Target, a cyclic nucleotide-binding domain-containing protein from Streptomyces (possibly one domain of it): MIRADYALSDNPVVLREQVRVNLRKADLLTLCYSCFGGDLRLTVNEVDFSIVTGGGVQILDFAVEFYTAGRAIASGKNAKIEFAGMADEIYLVLSGAAVTVSCSYADGDAQIPKEEVVAVSREFLRKVLADLESRYPDLKKNENVKKMHYWA

Starting minibinder: MKMNLAANTVEELREKLDKELVYVLENGVDKEEIDKNLREFFKGLGGRITDEVRSAVFEFVRRASEN

All structures and changes in binding described here came from computation, and none was measured.

## Trial 1

D35S+F58V underperformed the starting design in silico. In the binder's second helix, Ser35 kept Asp35's hydrogen bonding to target Tyr33 but lost contact with Leu29. In the third helix, Phe58 had rested against target Glu17, Tyr33, Ser34 and Gln58, whereas the smaller Val58 reached only Glu17 and Ser34. Binder Arg39 also let go of Tyr33, so thinner coverage of that ring may have been the cost.

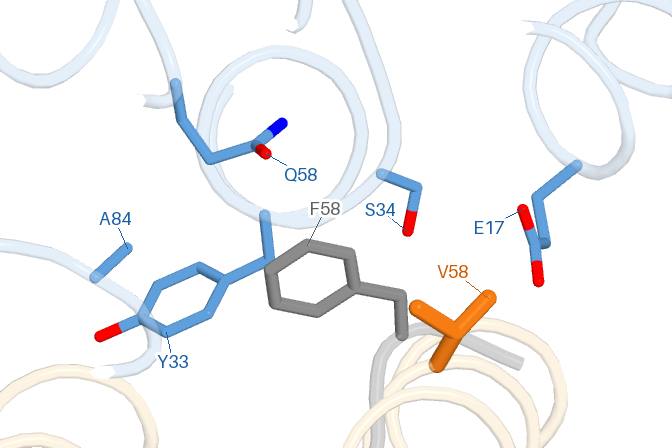
F58V near target Glu17, Tyr33, Ser34 and Gln58, with the old side chain gray, the new one orange and target residues blue. Only one of the repeated predictions is pictured each time, with dashes for its possible hydrogen bonds; a bond that most other predictions lack is treated as absent in the text.

## Trial 2

D35T+L38I+K43R made binding far less likely, by the model. Binder Asp35 and Leu38 had both touched target Tyr33, and Lys43 had formed salt bridges with target Glu82 and Glu89. The variant could not be placed reliably, so its contacts were unknown. Threonine and isoleucine branch close to the backbone and may have suited the second helix poorly.

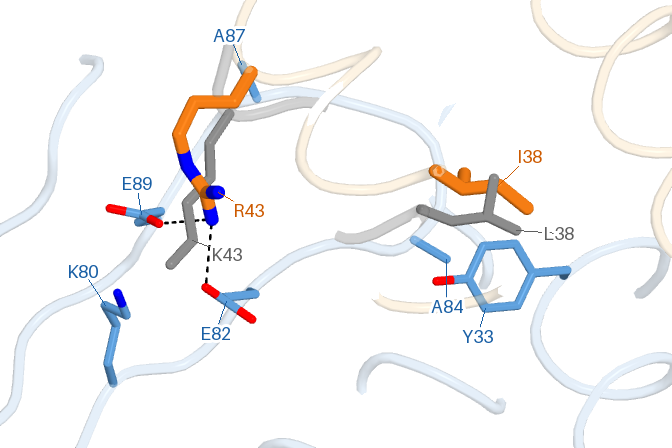
K43R and L38I with target Tyr33, Lys80, Glu82 and Glu89.

## Trial 3

F42M+K43N+I49L was expected to hurt. Binder Phe42 had lain across target Tyr33 and the Ala84 to Met86 loop, while Ile49, in a binder loop, had made a backbone hydrogen bond with target Gly85. Asn43 removed the charge that paired with target Glu82 and Glu89. No dependable complex emerged to show which change mattered.

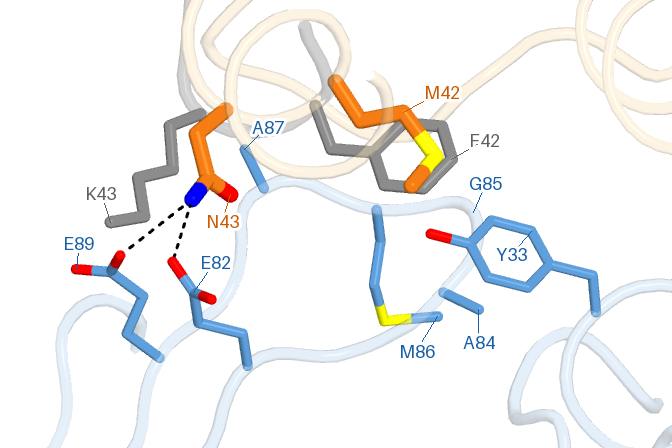
F42M and K43N beside target Tyr33, Glu82, Gly85, Met86 and Glu89.

## Trial 4

With K43I+R48D+F58D, the design underperformed badly in silico. Binder Lys43 and Arg48 had paired with acidic target residues, Arg48 with Asp88, and Phe58 had covered target Tyr33. The new binding position was uncertain, but removing positive charges and adding negative ones plausibly clashed with this acidic surface.

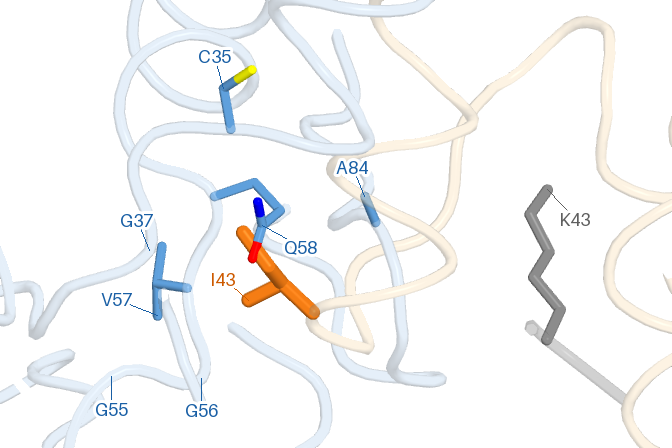
K43I, with the variant laid onto the earlier design's pose and target Gly56, Val57, Gln58 and Ala84 drawn.

## Trial 5

M3F+N4D+K36R outperformed the starting design in silico and became the best design so far. Binder positions 3 and 4 sat in the N-terminal loop and position 36 in the second helix. None held a lasting contact with the target before or after, so the interface did not explain the gain. All three substitutions were carried forward.

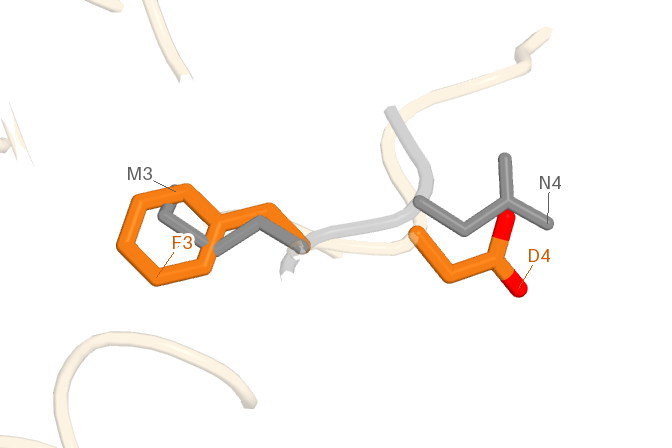
M3F and N4D, with no target residue near enough to draw.

## Trial 6

R54K+F58L left the predicted likelihood of binding about unchanged and was not kept. In the best design so far, Arg54 of the third helix hydrogen-bonded to target Gln58 and the Gly56 backbone; Lys54 merely grazed target Gly85. Binder Leu58 gave up Gln58 but still met target Glu17, Tyr33 and Ser34. Unlike valine, leucine reached Tyr33, which may be why it was tolerated.

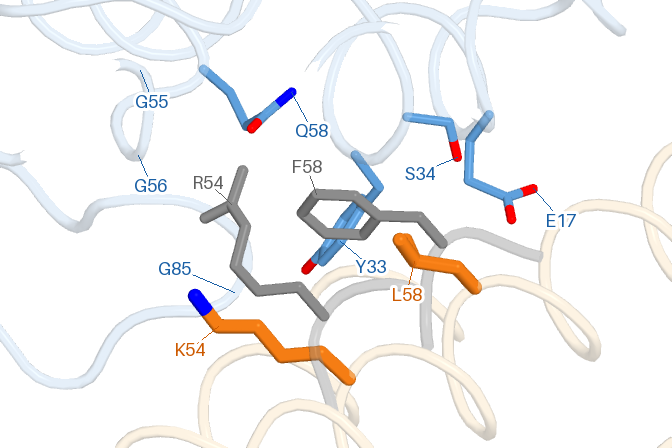
F58L and R54K among target Glu17, Tyr33, Ser34, Gly56, Gln58 and Gly85.

## Trial 7

V22A+G47S was expected to help greatly, and both substitutions entered the best design so far. Position 22, in the binder's first helix, stayed off the interface. Ser47, in a loop, lost the backbone hydrogen bond that Gly47 had made to target Ala87. Meanwhile, binder Ile49 gained contact with target Met86, and Arg54 a hydrogen bond to the target's Gly85 backbone. The binder may have settled better against that loop, though neither substitution was tested alone.

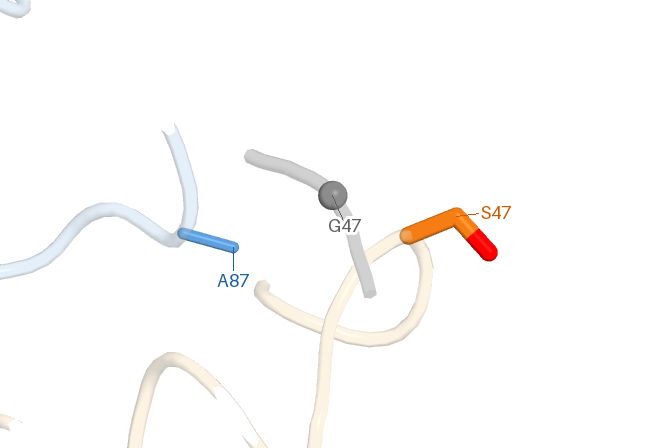
G47S next to target Ala87.

## Trial 8

By the model, L38V+K43Y was much less likely to bind than the best design so far. Binder Val38 still touched target Tyr33, as Leu38 had. Tyr43 leaned on target Glu89 but could not replace Lys43's salt bridges to Glu82 and Glu89. Losing that charge was a plausible cause, although valine's weaker preference for helices could also have contributed.

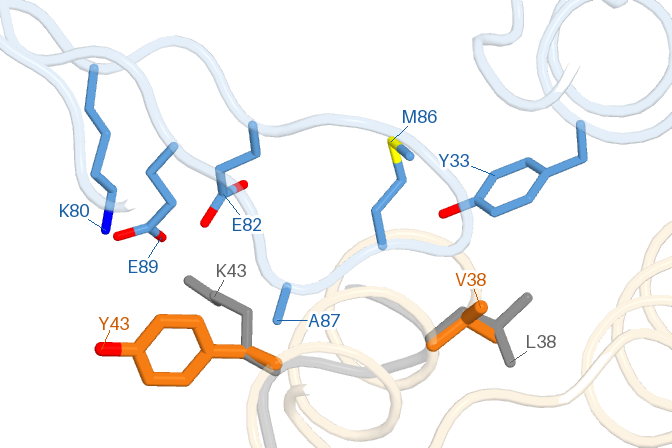
K43Y and L38V with target Tyr33, Glu82, Ala87 and Glu89.

## Trial 9

S55T+R62Q underperformed by a wide margin in silico. In the binder's third helix, Thr55 made hydrogen bonds to target Arg16 and Glu17, which Ser55 had only brushed. Gln62 hydrogen-bonded to target Thr30 but surrendered Arg62's salt bridge with Glu17 and its contact with Arg20 and Val21. The new hydrogen bonds apparently could not make up for a long, charged side chain.

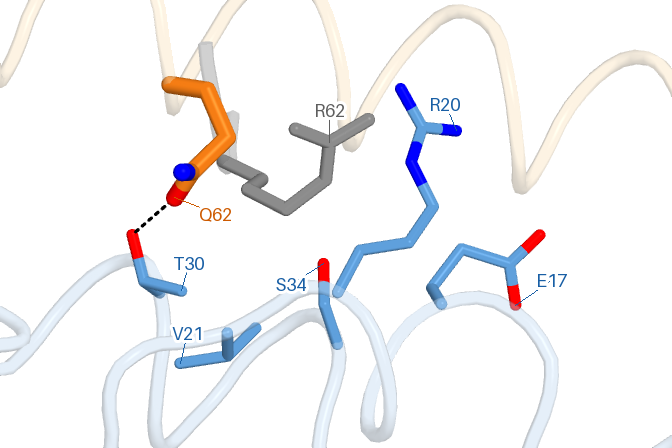
R62Q near target Glu17, Arg20, Val21 and Thr30.

## Trial 10

A large drop in predicted binding followed R54N+F58Y+E59D, and the variant's placement was unreliable. Asparagine was probably too short to copy binder Arg54's hydrogen bonds to target Gly56, Gln58 and Gly85. Tyr58 added a hydroxyl where Phe58 had fitted against target Tyr33, Ser34, Gln58 and Gly85. Asp59, like Glu59, carried the same charge as nearby target Glu17.

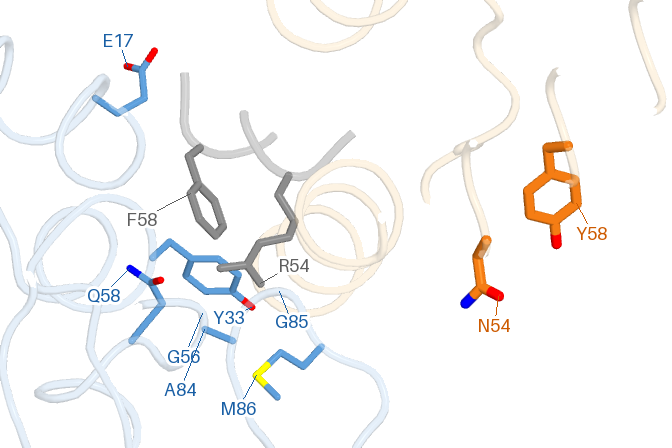
F58Y and R54N, with the variant laid onto the earlier design's pose beside target Tyr33, Gly56, Gln58 and Gly85.

## Trial 11

E59N+R62P was expected to hurt severely. Binder Asn59 removed a negative charge near target Glu17, but Pro62 removed the arginine that had paired with that same glutamate. Proline also lacks the backbone NH that a helix needs and may have distorted the third helix. The model offered no trustworthy complex to confirm this.

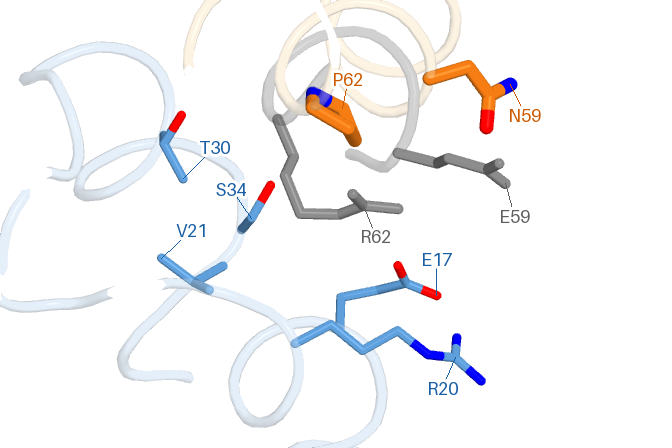
R62P and E59N with target Glu17, Arg20 and Val21.

## Trial 12

G28N+D35R+R39K left the design far less likely to bind, by the model. Binder loop position 28 stayed clear of the target. Lys39 preserved Arg39's salt bridges to target Asp61 and Glu65, though it no longer nestled against Glu65 and Glu82. Binder Arg35 gained a salt bridge with Glu65 but abandoned Asp35's hydrogen bonds to target Tyr33. Holding the tyrosine may have mattered more than adding a charge pair.

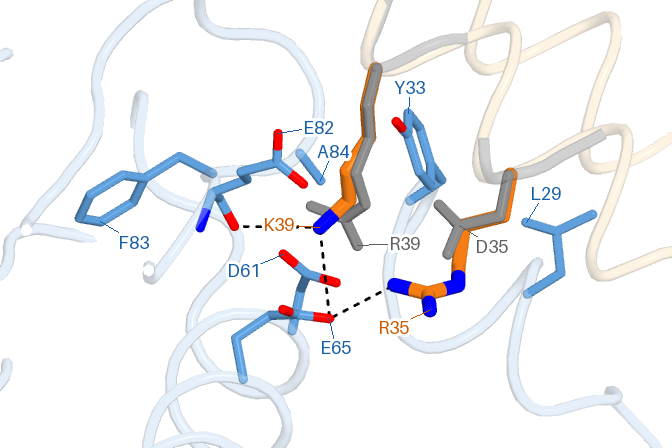
R39K and D35R among target Leu29, Tyr33, Asp61, Glu65 and Glu82.

## Trial 13

Despite keeping each position hydrophobic, L38M+F58M+V61I underperformed heavily in silico. Binder Met38 maintained contact with target Tyr33. Met58, however, lost Phe58's contacts with target Tyr33, Gln58 and Gly85, and Ile61 lost Val61's contact with target Thr30. Shape seemed to count here as well as hydrophobicity.

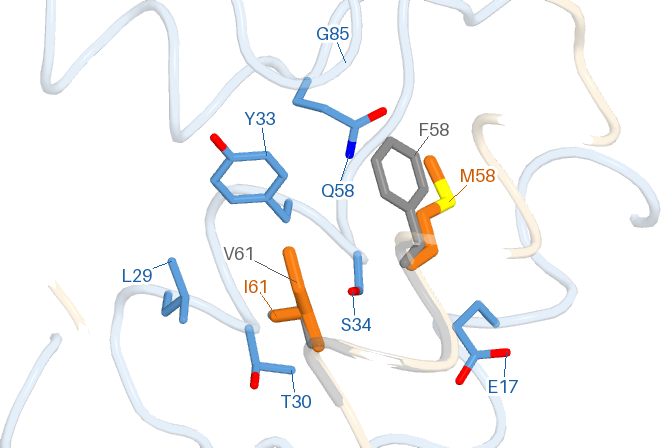
F58M and V61I against target Leu29, Thr30, Tyr33, Ser34 and Gln58.

## Trial 14

M1H+N8D+A64V was more likely to bind, by the model, and became the best design so far, with all three substitutions carried forward. Binder positions 1 and 8, near the N-terminus, and 64, in the third helix, made no persistent target contact in either form. Binder Arg39 even lost its hydrogen bond to the target's Glu82 backbone, so the contacts left this gain unexplained.

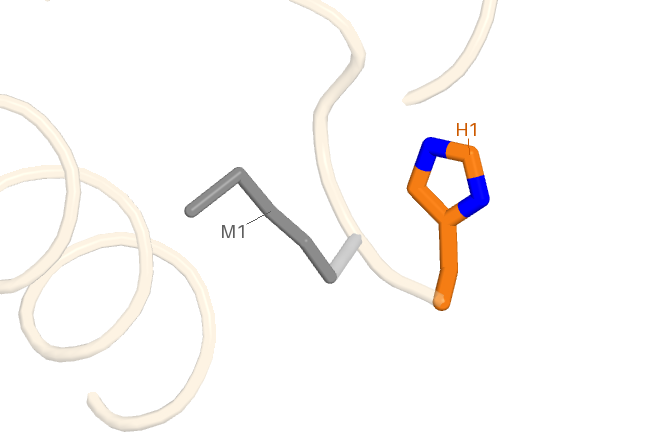
M1H, with the old binder laid onto the new pose and no target residue close enough to draw.

## Trial 15

K31R+R54M was expected to hurt considerably. In the binder's second helix, Arg31 reproduced Lys31's salt bridge to target Asp27 and its contact with Leu29. Met54 touched target Gly85 but could not supply Arg54's hydrogen bonds, and the hold on target Tyr33 and Ser34 loosened too. Lys54 had lost such bonds without a net penalty in trial 6, so the missing positive charge may have mattered as well.

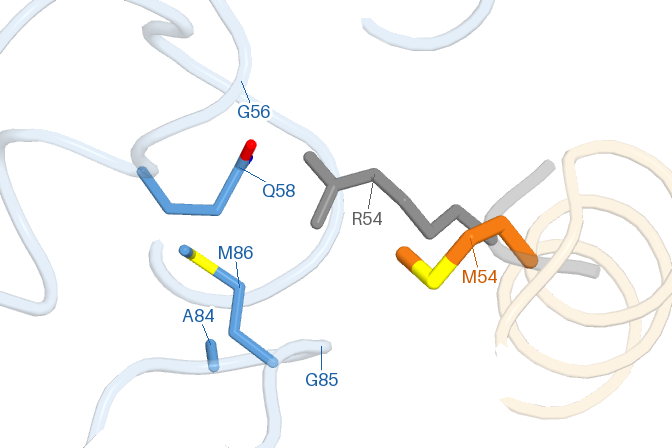
R54M beside target Gly56, Gln58 and Gly85.

## Trial 16

In silico, D35R+R39M underperformed the best design so far. Binder Met39 kept contact with target Glu82, while Arg35 took over Arg39's salt bridges to target Asp61 and Glu65. The acidic pair thus still had a partner, but Asp35's hydrogen bonds to target Tyr33 were gone again, a possible reason for the decline.

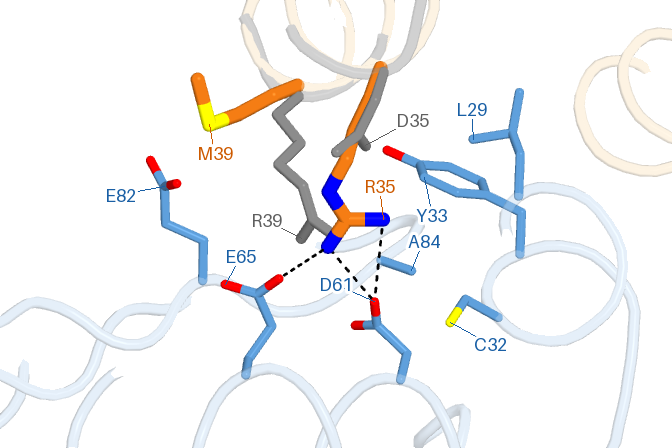
D35R and R39M with target Leu29, Tyr33, Asp61, Glu65 and Glu82.

## Trial 17

The model rated F42I+E59G+E66D less likely to bind. Binder Ile42 met target Gly85 and Met86 just as Phe42 had, and Asp66 lost only a faint contact with target Arg20. Gly59 removed a like charge near target Glu17, but glycine may have made the third helix less stable. Binder Arg54, in that helix, lost its hydrogen bonds to target Gly56 and Gln58.

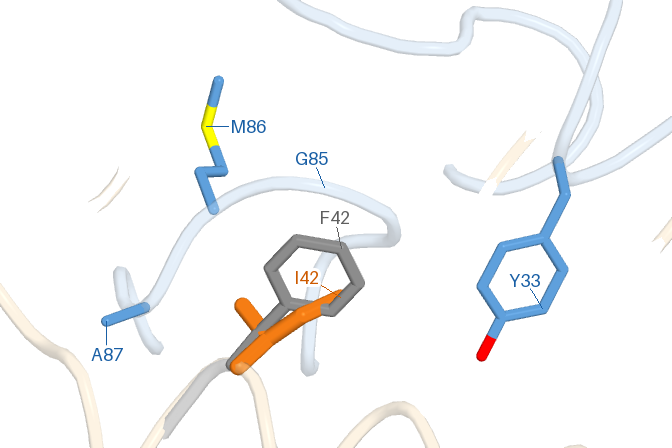
F42I near target Tyr33, Gly85 and Met86.

## Trial 18

D35V+G46Y underperformed sharply in silico and yielded no credible binding arrangement. Valine's side chain could not hydrogen-bond to target Tyr33 as binder Asp35 had. Tyr46 put a bulky ring into a binder loop where glycine had just skimmed target Ala87. Either change might have disrupted the fit.

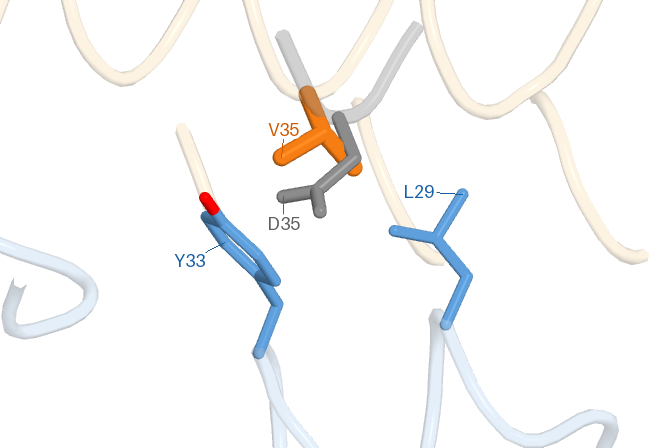
D35V with target Leu29 and Tyr33.

## Trial 19

R39Y+R54E was expected to hurt a great deal. Tyr39 lacked the charge with which binder Arg39 had engaged target Asp61 and Glu65. Glu54 replaced a hydrogen-bond donor with an acceptor facing the target's Gly56 and Gly85 backbone. Both were plausible mismatches, but the modelled complex was too uncertain to separate them.

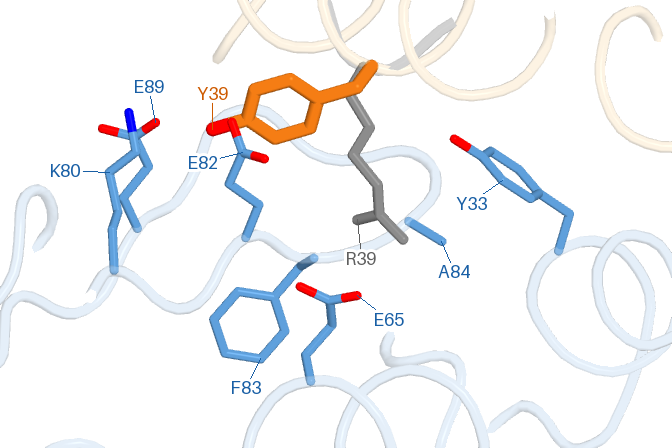
R39Y, with the variant laid onto the earlier design's pose near target Tyr33, Glu65 and Glu82.

## The final design

The overall best came from trial 14 and carried M1H+M3F+N4D+N8D+V22A+K36R+G47S+A64V. It far outperformed the starting design in silico, and its interface was predicted with confidence.

Final sequence: HKFDLAADTVEELREKLDKELAYVLENGVDKEEIDRNLREFFKGLGSRITDEVRSAVFEFVRRVSEN

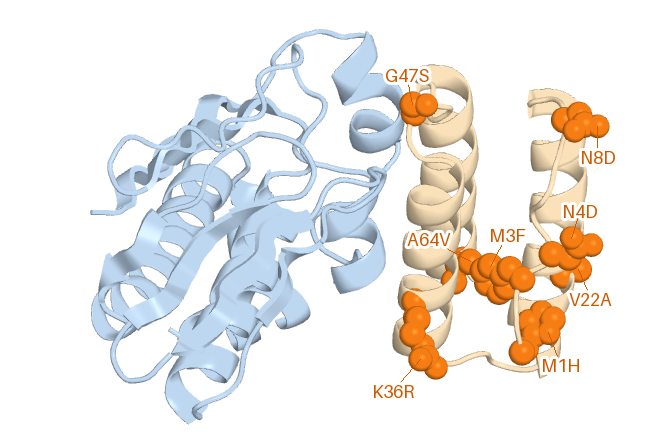
The whole final complex, with the target pale blue, the binder pale orange and side chains that differ from the start as orange spheres.

## What the predictions favor

The predictions favored surrounding target Tyr33 and neighboring Leu29 with the binder's second and third helices. That meant a hydrogen-bonding side chain at binder position 35, with aspartate the best seen, and closely fitting hydrophobic ones at Leu38, Phe58 and Val61. Leucine appeared tolerable at 58. Binder Phe42 and Ile49 supplied hydrophobic cover for the target's loop around Met86.

Around that core, the model favored positive charges: binder Lys31 facing target Asp27, Arg39 facing Asp61 and Glu65, Lys43 facing Glu89, and Arg62 facing Glu17. Binder position 54 also did best when basic, with arginine donating hydrogen bonds to target Gly56, Gln58 and Gly85.

The changes to avoid, by these predictions, were neutralizing or reversing those charges, giving up hydrogen bonds to Tyr33, and putting proline or glycine into the third helix. Every trial combined substitutions, so these preferences remain inferences. All the predicted gains came from residues that ended up without lasting target contact, which favors keeping the interface side chains and varying the positions around them.